# Redesigning a helical minibinder against a tRNA methyltransferase

## The starting interface

The target is tRNA (cytidine(34)-2'-O)-methyltransferase from Aeromonadales, an enzyme that methylates a ribose in the anticodon of certain tRNAs. The binder is a 64-residue helical minibinder.

Target sequence: MINIVLYRPQMPQNAGNIIRLSANCGAKLHFVGPLDFFMDDKKMLRAGLDYHEIANLTVHTSFEKFMENMNPKRLIASTIHGTATPSDFSFEDEDFLLFGRETSGLPDEVMQIIPEKFRLRIPMVEKSRCLNLSNAVAVMAYEAWRQLGFIGAKLP

Starting design: MDEIVKILTEFSSSKKAAEFVKKNPELYEEVKEAYEKLVETGDSDEDKTNISILQLVLNVLKNQ

Backbone model:
């Protein structure tokens, strides 16, 4: 089972989209506080999220507490400074996929604990804008799930 | 600072806080009252995180 980790997400619309995405792909979801929005924000909840979708969500009060609570064996960052692509990386069960803030990415103190081999960059054409957070999560989570054989999926 | 808020946020995650309240169901009304007060008065990032934890705890308990 893959874990999706949002570091201090800023936009409730992205948070809501990713809650749905996590339910679709059977991933556990973590928000790392402090948060800039409330969980009852209408922009976050406009999709009509179900109890079982929210039940897969855990909120941690800080990054330090997230690390203490989960003690991830592998913490893999999505970053524009990554040295490998998701398709060239070998994902494993129980991996933690870490995504930074929409406007600022991951802070230096978080990045310095992530080995270079666990820093991935989603390929984009030259001079393109950065991917929206929910799109970046979808690309990386589904590549990891594909490599794990889409375990638990209803396949065509 | 409401005592129940302090207790629940010291669990550091919404999952652990929900498990605590499940074992102590008499606390449900205190959690609900604390949530309502914090929504009314809170505006810091810490308050928003605490509100999120309380909301998730209440949501889990409501669906029990």
């Amino acid at each position: 089972m893959i874990n999706i980790v949002l570091y201090r997400p800023q936009m409730p619309q992205n948070a809501g989209n990713i809650i749905r995405l996590s339910a679709n792909c059977g991933a556990k979801l973590h928000f790392v506080g402090p948060l800039d929005f409330f969980m009852d924000d209408k922009k976050m909840l406009r999709a009509g999220l179900d109890y079982h979708e929210i039940a897969n969500l855990t909120v941690h009060t800080s990054f330090e507490k997230f690390m203490e609570n989960m003690n991830p064996k592998r913490l893999i960052a999505s970053t524009i400074h990554g040295t490998a692509t998701p398709s060239d990386f070998s994902f494993e069960d129980e991996d933690f996929l870490l995504f930074g803030r929409e406007t600022s990415g991951l802070p230096d103190e978080v990045m310095q604990i992530i080995p270079e081999k666990f820093r991935l960059r989603i390929p984009m054409v030259e001079k393109s804008r950065c991917l929206n957070l929910s799109n970046a999560v979808a690309v990386m989570a589904y590549e990891a799930w594909r490599q794990l054989g889409f375990i638990g999926a209803k396949l065509p | 600072m409401d005592e129940i808020v302090k207790i629940l946020t010291e669990f550091s995650s919404s999952k652990k806080a929900a498990e605590f309240v499940k074992k102590n169901p008499e606390l449900y009304e205190e959690v609900k009252e604390a949530y309502e007060k914090l929504v009314e008065t809170g505006d810091s990032d810490e308050d928003k995180t605490n509100i999120s934890i309380l909301q998730l705890v209440l949501n889990v308990l409501k669906n029990q």

Every structure and every outcome below is computed by a structure prediction model, and none has been tested at the bench.

In the starting model, the binder's helix 4 supplies most of the contacts. Near its beginning, Asp45 forms a salt bridge with the target's Arg8, and Lys48 lies across the target loop from Leu35 to Phe38. Further along, Ile53 and Leu56 rest on the target's strand residues Leu57 and Val59. A second patch comes from the loop before helix 2 and the helix's first turns, where Ser12, Ser14 and Lys16 hydrogen-bond with the target's Thr61, Val59 and Asn69. The starting design is the first template; each mutant is compared with the template of the moment and replaces it only if it ranks higher.

## Helix 4 over the target's strands

The first mutant changes leucine 56 to tryptophan, in the part of helix 4 that faces the strands. Judged against the template, its predicted hold on the target is looser. Leucine 56 packs on the target's Leu57 and Val59, whereas the model cannot place the tryptophan reliably. Tryptophan is much larger than leucine, so lack of room is a plausible reason. The template stays as it was.

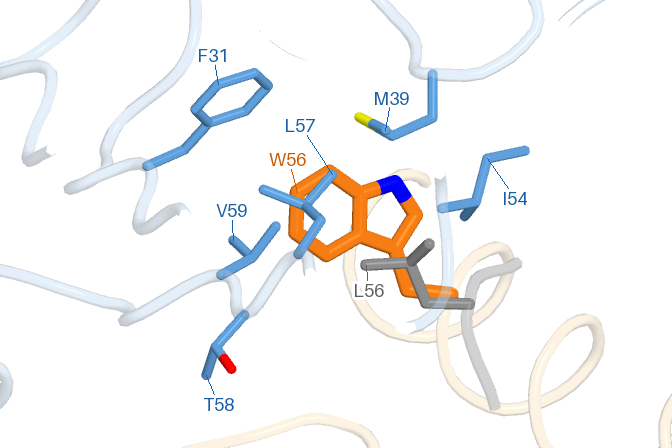
Leucine 56 to tryptophan, laid onto the template's pose, with the old side chain gray, the new one orange and target residues including Met39, Leu57 and Val59 blue. Throughout, dashed lines are the polar contacts of just the one model drawn; the text follows the consensus of the predictions, so the two can differ.

The next mutant changes the same residue, leucine 56 to valine. Summed up in a word, the predicted effect is "better", and by a wide margin. Valine 56 itself touches less, keeping Leu57 but not Val59. Around it, the binder's Ser14 now packs on the target's Val59, Gln55 hydrogen-bonds to the backbone of Met39, and Asn59 packs on Tyr51. Asp45 and Thr49 each lose a packing contact, with Pro34 and Thr61. The smaller side chain may let its neighbors settle closer. Valine 56 enters the template.

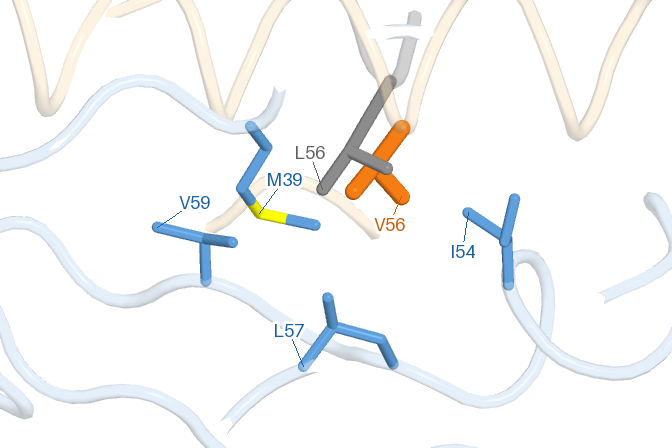
Leucine 56 to valine, beside the target's Met39, Ile54, Leu57 and Val59.

## The start of helix 2 and the polar rim

Another mutant changes serine 14 to aspartate, at the start of helix 2. The change seems, in prediction, to hurt binding badly. In the template, Ser14 pairs with the target's Val59 through both its backbone and its side chain, and also packs on that valine. With aspartate, the model offers no dependable placement. A negative charge is probably a poor neighbor for a hydrophobic valine. Serine 14 is retained.

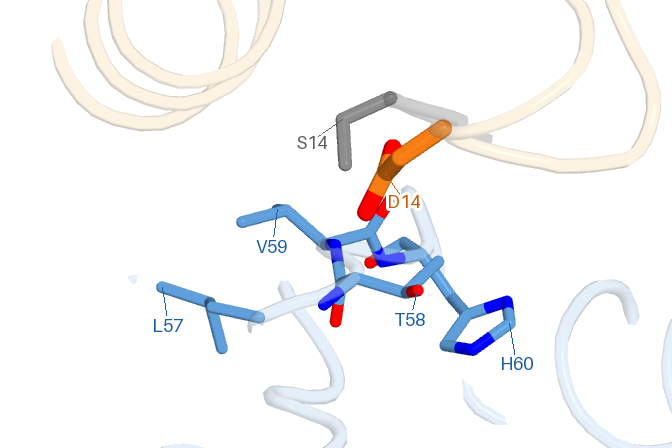
Serine 14 to aspartate, laid onto the template's pose, near the target's Leu57, Thr58, Val59 and His60.

On helix 4, a mutant changes glutamine 55 to serine. Against the template, its modelled grip on the target is looser. Glutamine's side chain hydrogen-bonds to the backbone of the target's Met39 and packs on Met39 and Asp41. Serine only grazes Met39, Asp40 and Asp41, and the hydrogen bond is gone. The shorter side chain likely falls short of these residues. Glutamine 55 remains in the template.

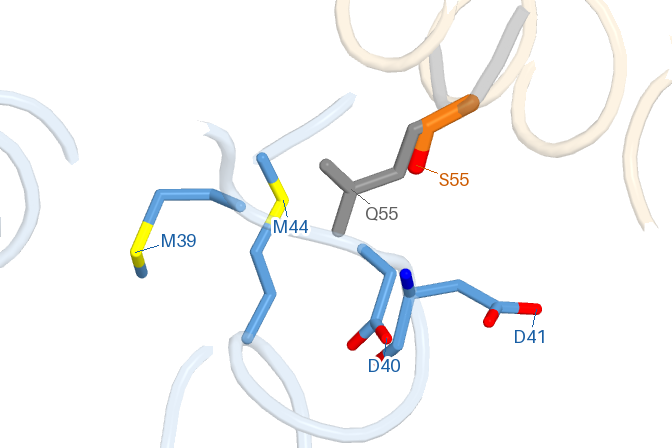
Glutamine 55 to serine, beside the target's Met39, Asp40, Asp41 and Met44.

A double mutant changes serine 12 to aspartate, in the loop before helix 2, and threonine 49 to valine, on helix 4. In a word, the predicted result is "worse", by a large margin. Ser12 hydrogen-bonds with the target's Thr61 and Asn69 and packs on Lys65; Thr49's side chain hydrogen-bonds to the backbone of Leu35. Neither replacement is placed with confidence. Valine's side chain cannot hydrogen-bond, which may contribute, but the two changes cannot be separated here. Both original residues stay.

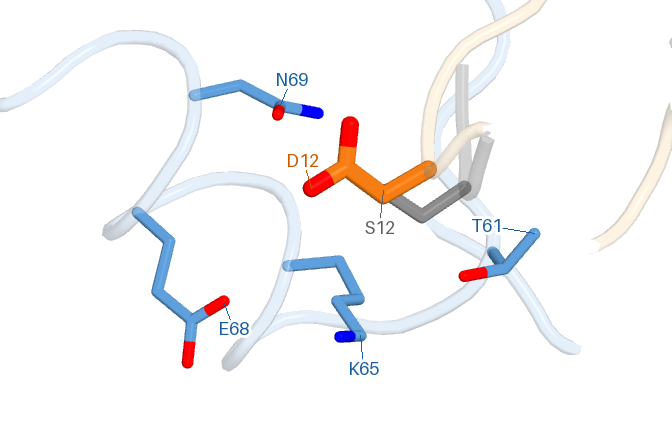
Serine 12 to aspartate, near the target's Thr61, Lys65, Glu68 and Asn69.

## Lysine 48 and the loop around Asp36

The next mutant changes lysine 48 to methionine, where helix 4 crosses the target's loop. The change seems to hurt predicted binding severely. Lys48's side chain hydrogen-bonds to the backbone of Asp36 and packs on Asp36, Phe37 and Phe38. The model gives methionine no trustworthy position. Methionine has similar length but no charge, so the loss of a positive group beside the target's Asp36 is a likely factor. The template keeps lysine.

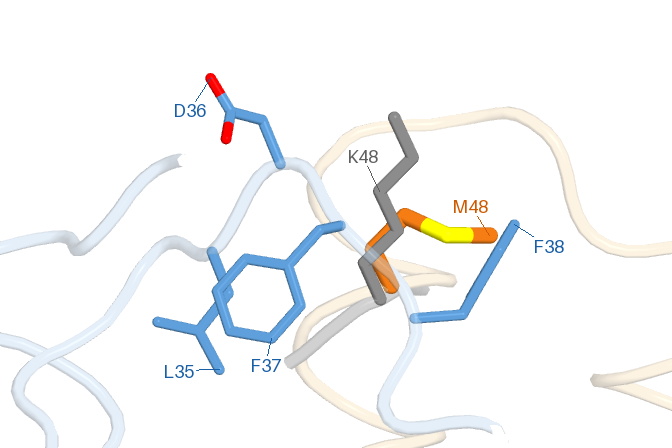
Lysine 48 to methionine, laid onto the template's pose, near the target's Leu35, Asp36, Phe37 and Phe38.

A double mutant changes lysine 48 to tryptophan and its neighbor threonine 49 to phenylalanine. Its computed hold on the target is far looser than the template's. Lys48's contacts with Asp36, Phe37 and Phe38, and Thr49's hydrogen bond to the backbone of Leu35, give way to an arrangement the model does not trust. Two large aromatic side chains replace a charged one and a small polar one, which may crowd the loop, though their shares of the loss are unknown. The template is unchanged.

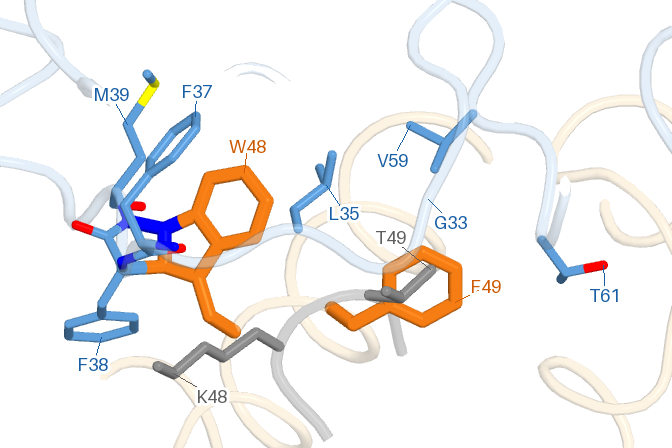
Lysine 48 to tryptophan and threonine 49 to phenylalanine, near target residues including Leu35, Phe37, Phe38 and Thr61.

## The outer side of helix 2

This mutant changes lysine 15 to arginine, on helix 2 at the interface's edge. In a word, the predicted change is "better". Lysine only brushes the target's Thr58, and arginine adds no more than a light touch on Met70. Elsewhere, the binder's Val39 now packs on the target's Phe38, and Gln55 shifts its packing from Met39 to Met44. Both side chains are positively charged, so charge does not distinguish them, and the direct contacts explain little of the gain. Arginine 15 joins the template.

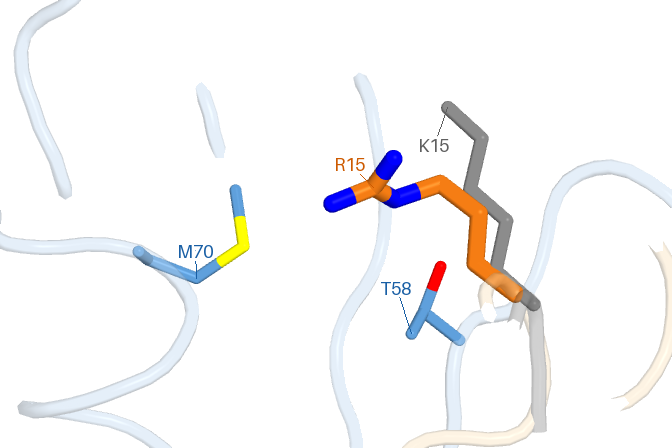
Lysine 15 to arginine, beside the target's Thr58 and Met70.

## Helix 4, from its far end back to Asp36

A double mutant changes glutamine 55 to lysine and, near the end of helix 4, lysine 62 to proline. The pair seems to hurt binding a great deal, according to the model. Lysine 55 gains a salt bridge with the target's Asp41 and still packs on Met44, but the hydrogen bonds to the backbone of Met39 and Asp40 disappear. Proline 62 loses Lys62's packing on Tyr51. Proline tends to disrupt helices, which may matter here, but the blame cannot be divided. Neither change is kept.

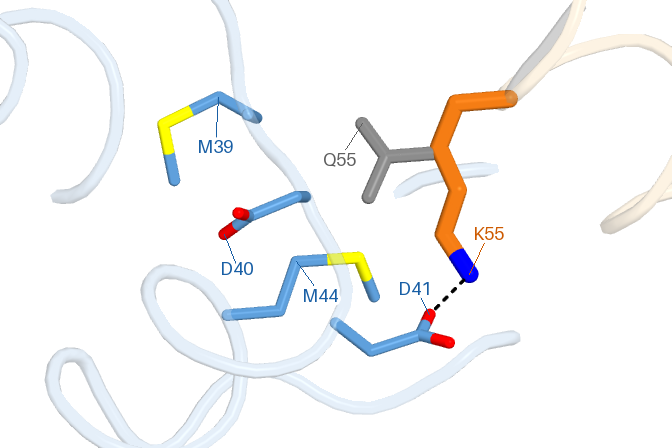
Glutamine 55 to lysine, beside the target's Met39, Asp40, Asp41 and Met44.

Another mutant changes lysine 48 to glutamate. Relative to the template, the predicted hold on the target is far looser. Lysine's hydrogen bond to the backbone of Asp36 and its packing on Asp36, Phe37 and Phe38 have no reliable counterpart in the new model. Glutamate reverses the charge, and repulsion from the target's Asp36 is a reasonable explanation. Lysine 48 stays.

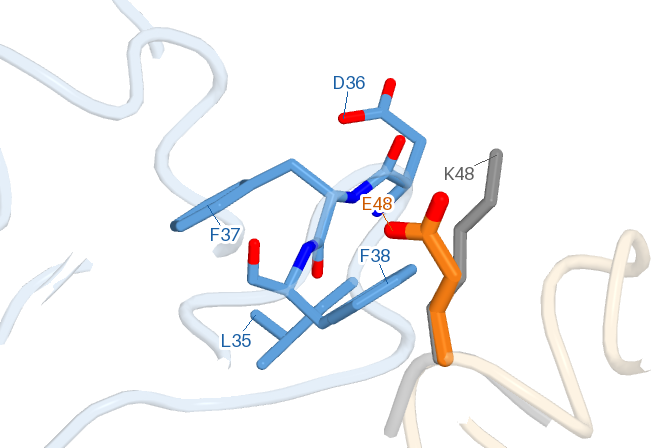
Lysine 48 to glutamate, laid onto the template's pose, near the target's Leu35, Asp36, Phe37 and Phe38.

The next double mutant changes threonine 9 to serine, on helix 1, and asparagine 59 to phenylalanine, on helix 4. In a word, the model's verdict is "worse". Phenylalanine 59 packs more widely, reaching the target's Met44, Asp50 and Tyr51 as well as Ile54, and serine 9 gains a backbone hydrogen bond to Asn69. Meanwhile, Ser12 loses its backbone hydrogen bonds with Thr61 and Asn69 and its packing on Lys65. That loss may outweigh the added aromatic contact, but neither change can be singled out. The template carries on without them.

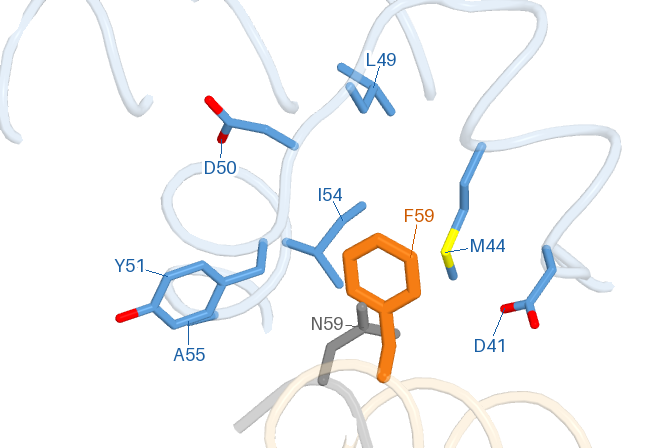
Asparagine 59 to phenylalanine, near target residues including Met44, Asp50, Tyr51 and Ile54.

A mutant at the strand-facing position changes valine 56 to isoleucine. The change seems to hurt predicted binding. Isoleucine keeps the contact with the target's Leu57 and adds Val59, while Arg15 gains a hydrogen bond to the backbone of Ala55. In exchange, Ser52 lets go of Val59 and Asn59 of Ile54. Isoleucine is only slightly larger than valine, yet the extra bulk may be enough to displace these neighbors. Valine 56 stays.

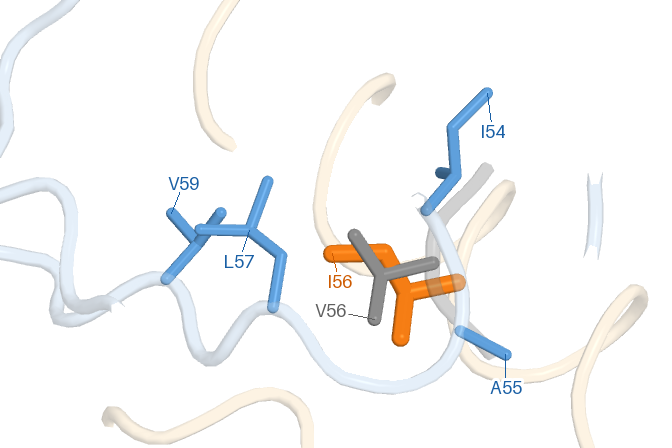
Valine 56 to isoleucine, beside the target's Ile54, Ala55, Leu57 and Val59.

## Helix 3, helix 2 and the serine loop

This mutant changes valine 39 to serine, on helix 3. Compared with the template, its predicted hold on the target is far looser. Valine packs on the target's Phe38; serine makes no lasting contact with the target. A small polar side chain is a weak substitute for a hydrophobic one against phenylalanine, which probably accounts for some of the loss. Valine 39 is kept.

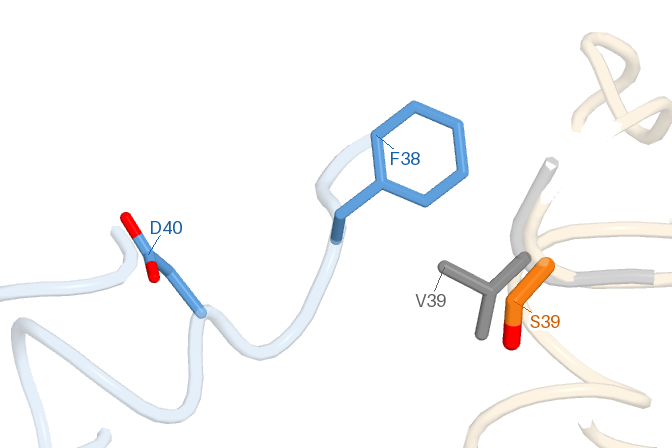
Valine 39 to serine, near the target's Phe38 and Asp40.

On helix 2, a mutant changes arginine 15 to serine. In a word, the predicted outcome is "worse", and markedly so. Arginine's light touches on the target's Thr58 and Met70 shrink to Thr58 alone, and the binder's Val39 no longer packs on Phe38. Serine removes both length and positive charge, but such faint direct contacts do not fully explain so large a drop. Arginine 15 stays.

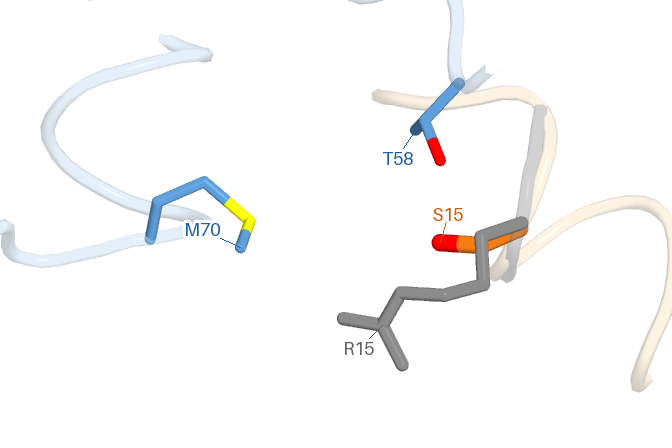
Arginine 15 to serine, beside the target's Thr58 and Met70.

In the loop before helix 2, a mutant changes serine 12 to threonine. This single change seems, in the model, to hurt binding heavily. Serine 12 hydrogen-bonds with the target's Thr61 and Asn69 and packs on Thr61 and Lys65, but threonine receives no confident placement. Threonine keeps the hydroxyl group and adds a methyl, so a tight fit is the likeliest difficulty. The template retains serine.

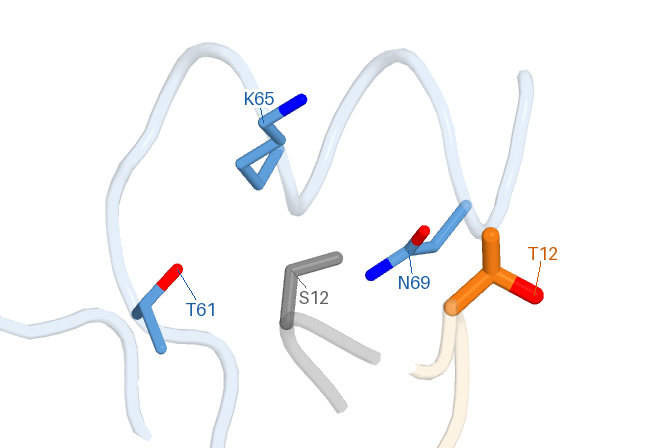
Serine 12 to threonine, laid onto the template's pose, near the target's Thr61, Lys65 and Asn69.

## The salt bridge to Arg8

A double mutant changes glutamate 10 to aspartate, on helix 1, and aspartate 45 to glutamate, at the start of helix 4. Its predicted hold on the target is firmer than the template's. Residue 10 has no lasting target contact in either form. Glutamate 45 keeps the salt bridge with the target's Arg8 and the packing on Leu35 and Asp36, and adds Pro34, although its charge lies close to that of Asp36. The longer acid may simply reach more of the loop, but the changes are not tested apart. Both enter the template.

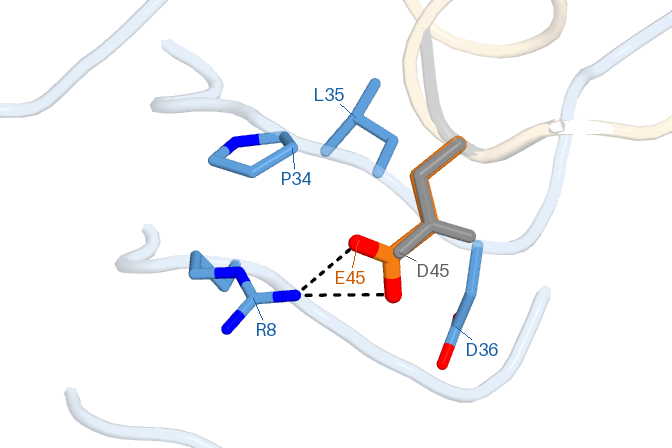
Aspartate 45 to glutamate, beside the target's Arg8, Pro34, Leu35 and Asp36.

The next mutant changes glutamate 45 to tryptophan. In a word, the predicted effect is "worse". Tryptophan packs on the target's Arg8, Pro34 and Asp36 but gives up the salt bridge and the contact with Leu35. At a distance, Ser12 loses its side-chain hydrogen bond to Asn69. An uncharged ring cannot replace the acid's attraction to arginine, which plausibly explains the decline. Glutamate 45 stays.

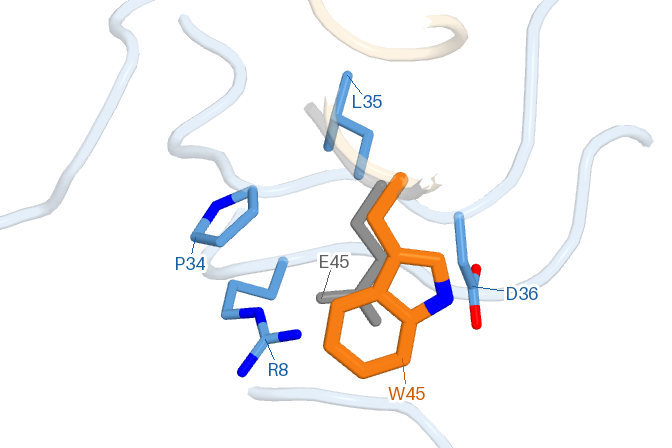
Glutamate 45 to tryptophan, beside the target's Arg8, Pro34, Leu35 and Asp36.

Another double mutant changes serine 12 to glycine and glutamate 45 to aspartate. The combination seems to hurt predicted binding. Glycine 12 keeps only the backbone pairing with the target's Thr61, losing the hydrogen bonds to Asn69 and the packing on Thr61 and Lys65. Aspartate 45 holds the salt bridge with Arg8 but packs on Asp36 alone, while Asn59 gains contact with Ala55. Both new side chains are smaller and cover less of the target, a likely cause that cannot be assigned to either one. The template stands.

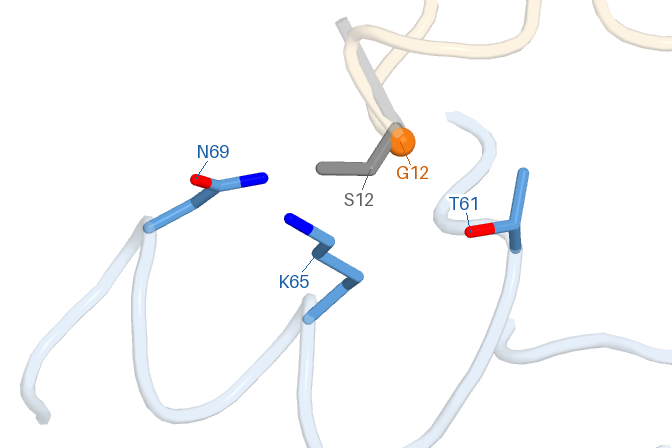
Serine 12 to glycine, near the target's Thr61, Lys65 and Asn69.

## The resulting interface

The best design overall is the mutant that brought in aspartate 10 and glutamate 45, on top of valine 56 and arginine 15. It is predicted to bind far better than the starting design, and the model is confident of its interface.

Final design: MDEIVKILTDFSSSRKAAEFVKKNPELYEEVKEAYEKLVETGDSEEDKTNISILQVVLNVLKNQ

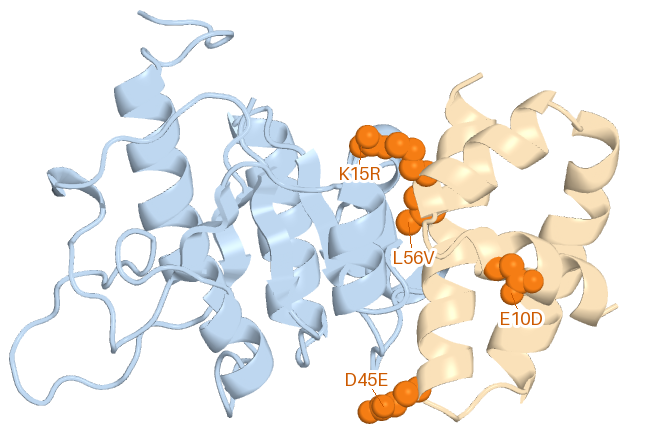
The whole final complex, with the target pale blue, the binder pale orange and the side chains that differ from the start shown as orange spheres.

## What this target favors in a binder

The predictions favor a positive charge at binder position 48, beside the target's Asp36. Lysine outranks methionine and glutamate there, and also tryptophan, though that was tried alongside a change at 49. Position 45 favors an acid facing the target's Arg8: tryptophan ranks lower, and glutamate appears preferable to aspartate, although that comparison always came with a second change.

Against the strands, position 56 favors a compact hydrophobic side chain. Valine outranks leucine, which in turn outranks tryptophan, and isoleucine falls below valine despite touching more of the target. Position 39 favors valine over serine, next to the target's Phe38.

The serines at 12 and 14 suit the polar edge near the target's Val59, Thr61 and Asn69. Threonine at 12 and aspartate at 14 each fare far worse alone; aspartate and glycine at 12 also lose, but only in pairs. Glutamine at 55 outranks serine, while lysine there was tried only with proline at 62. Position 15 favors arginine over lysine and serine, for reasons the contacts leave mostly open.

What to avoid, on these predictions, is extra bulk at 56, a negative charge at 48 or 14, and loss of the serine at 12. More contact is not a reliable guide: several mutants gain contacts and still rank lower, often while neighboring residues lose theirs.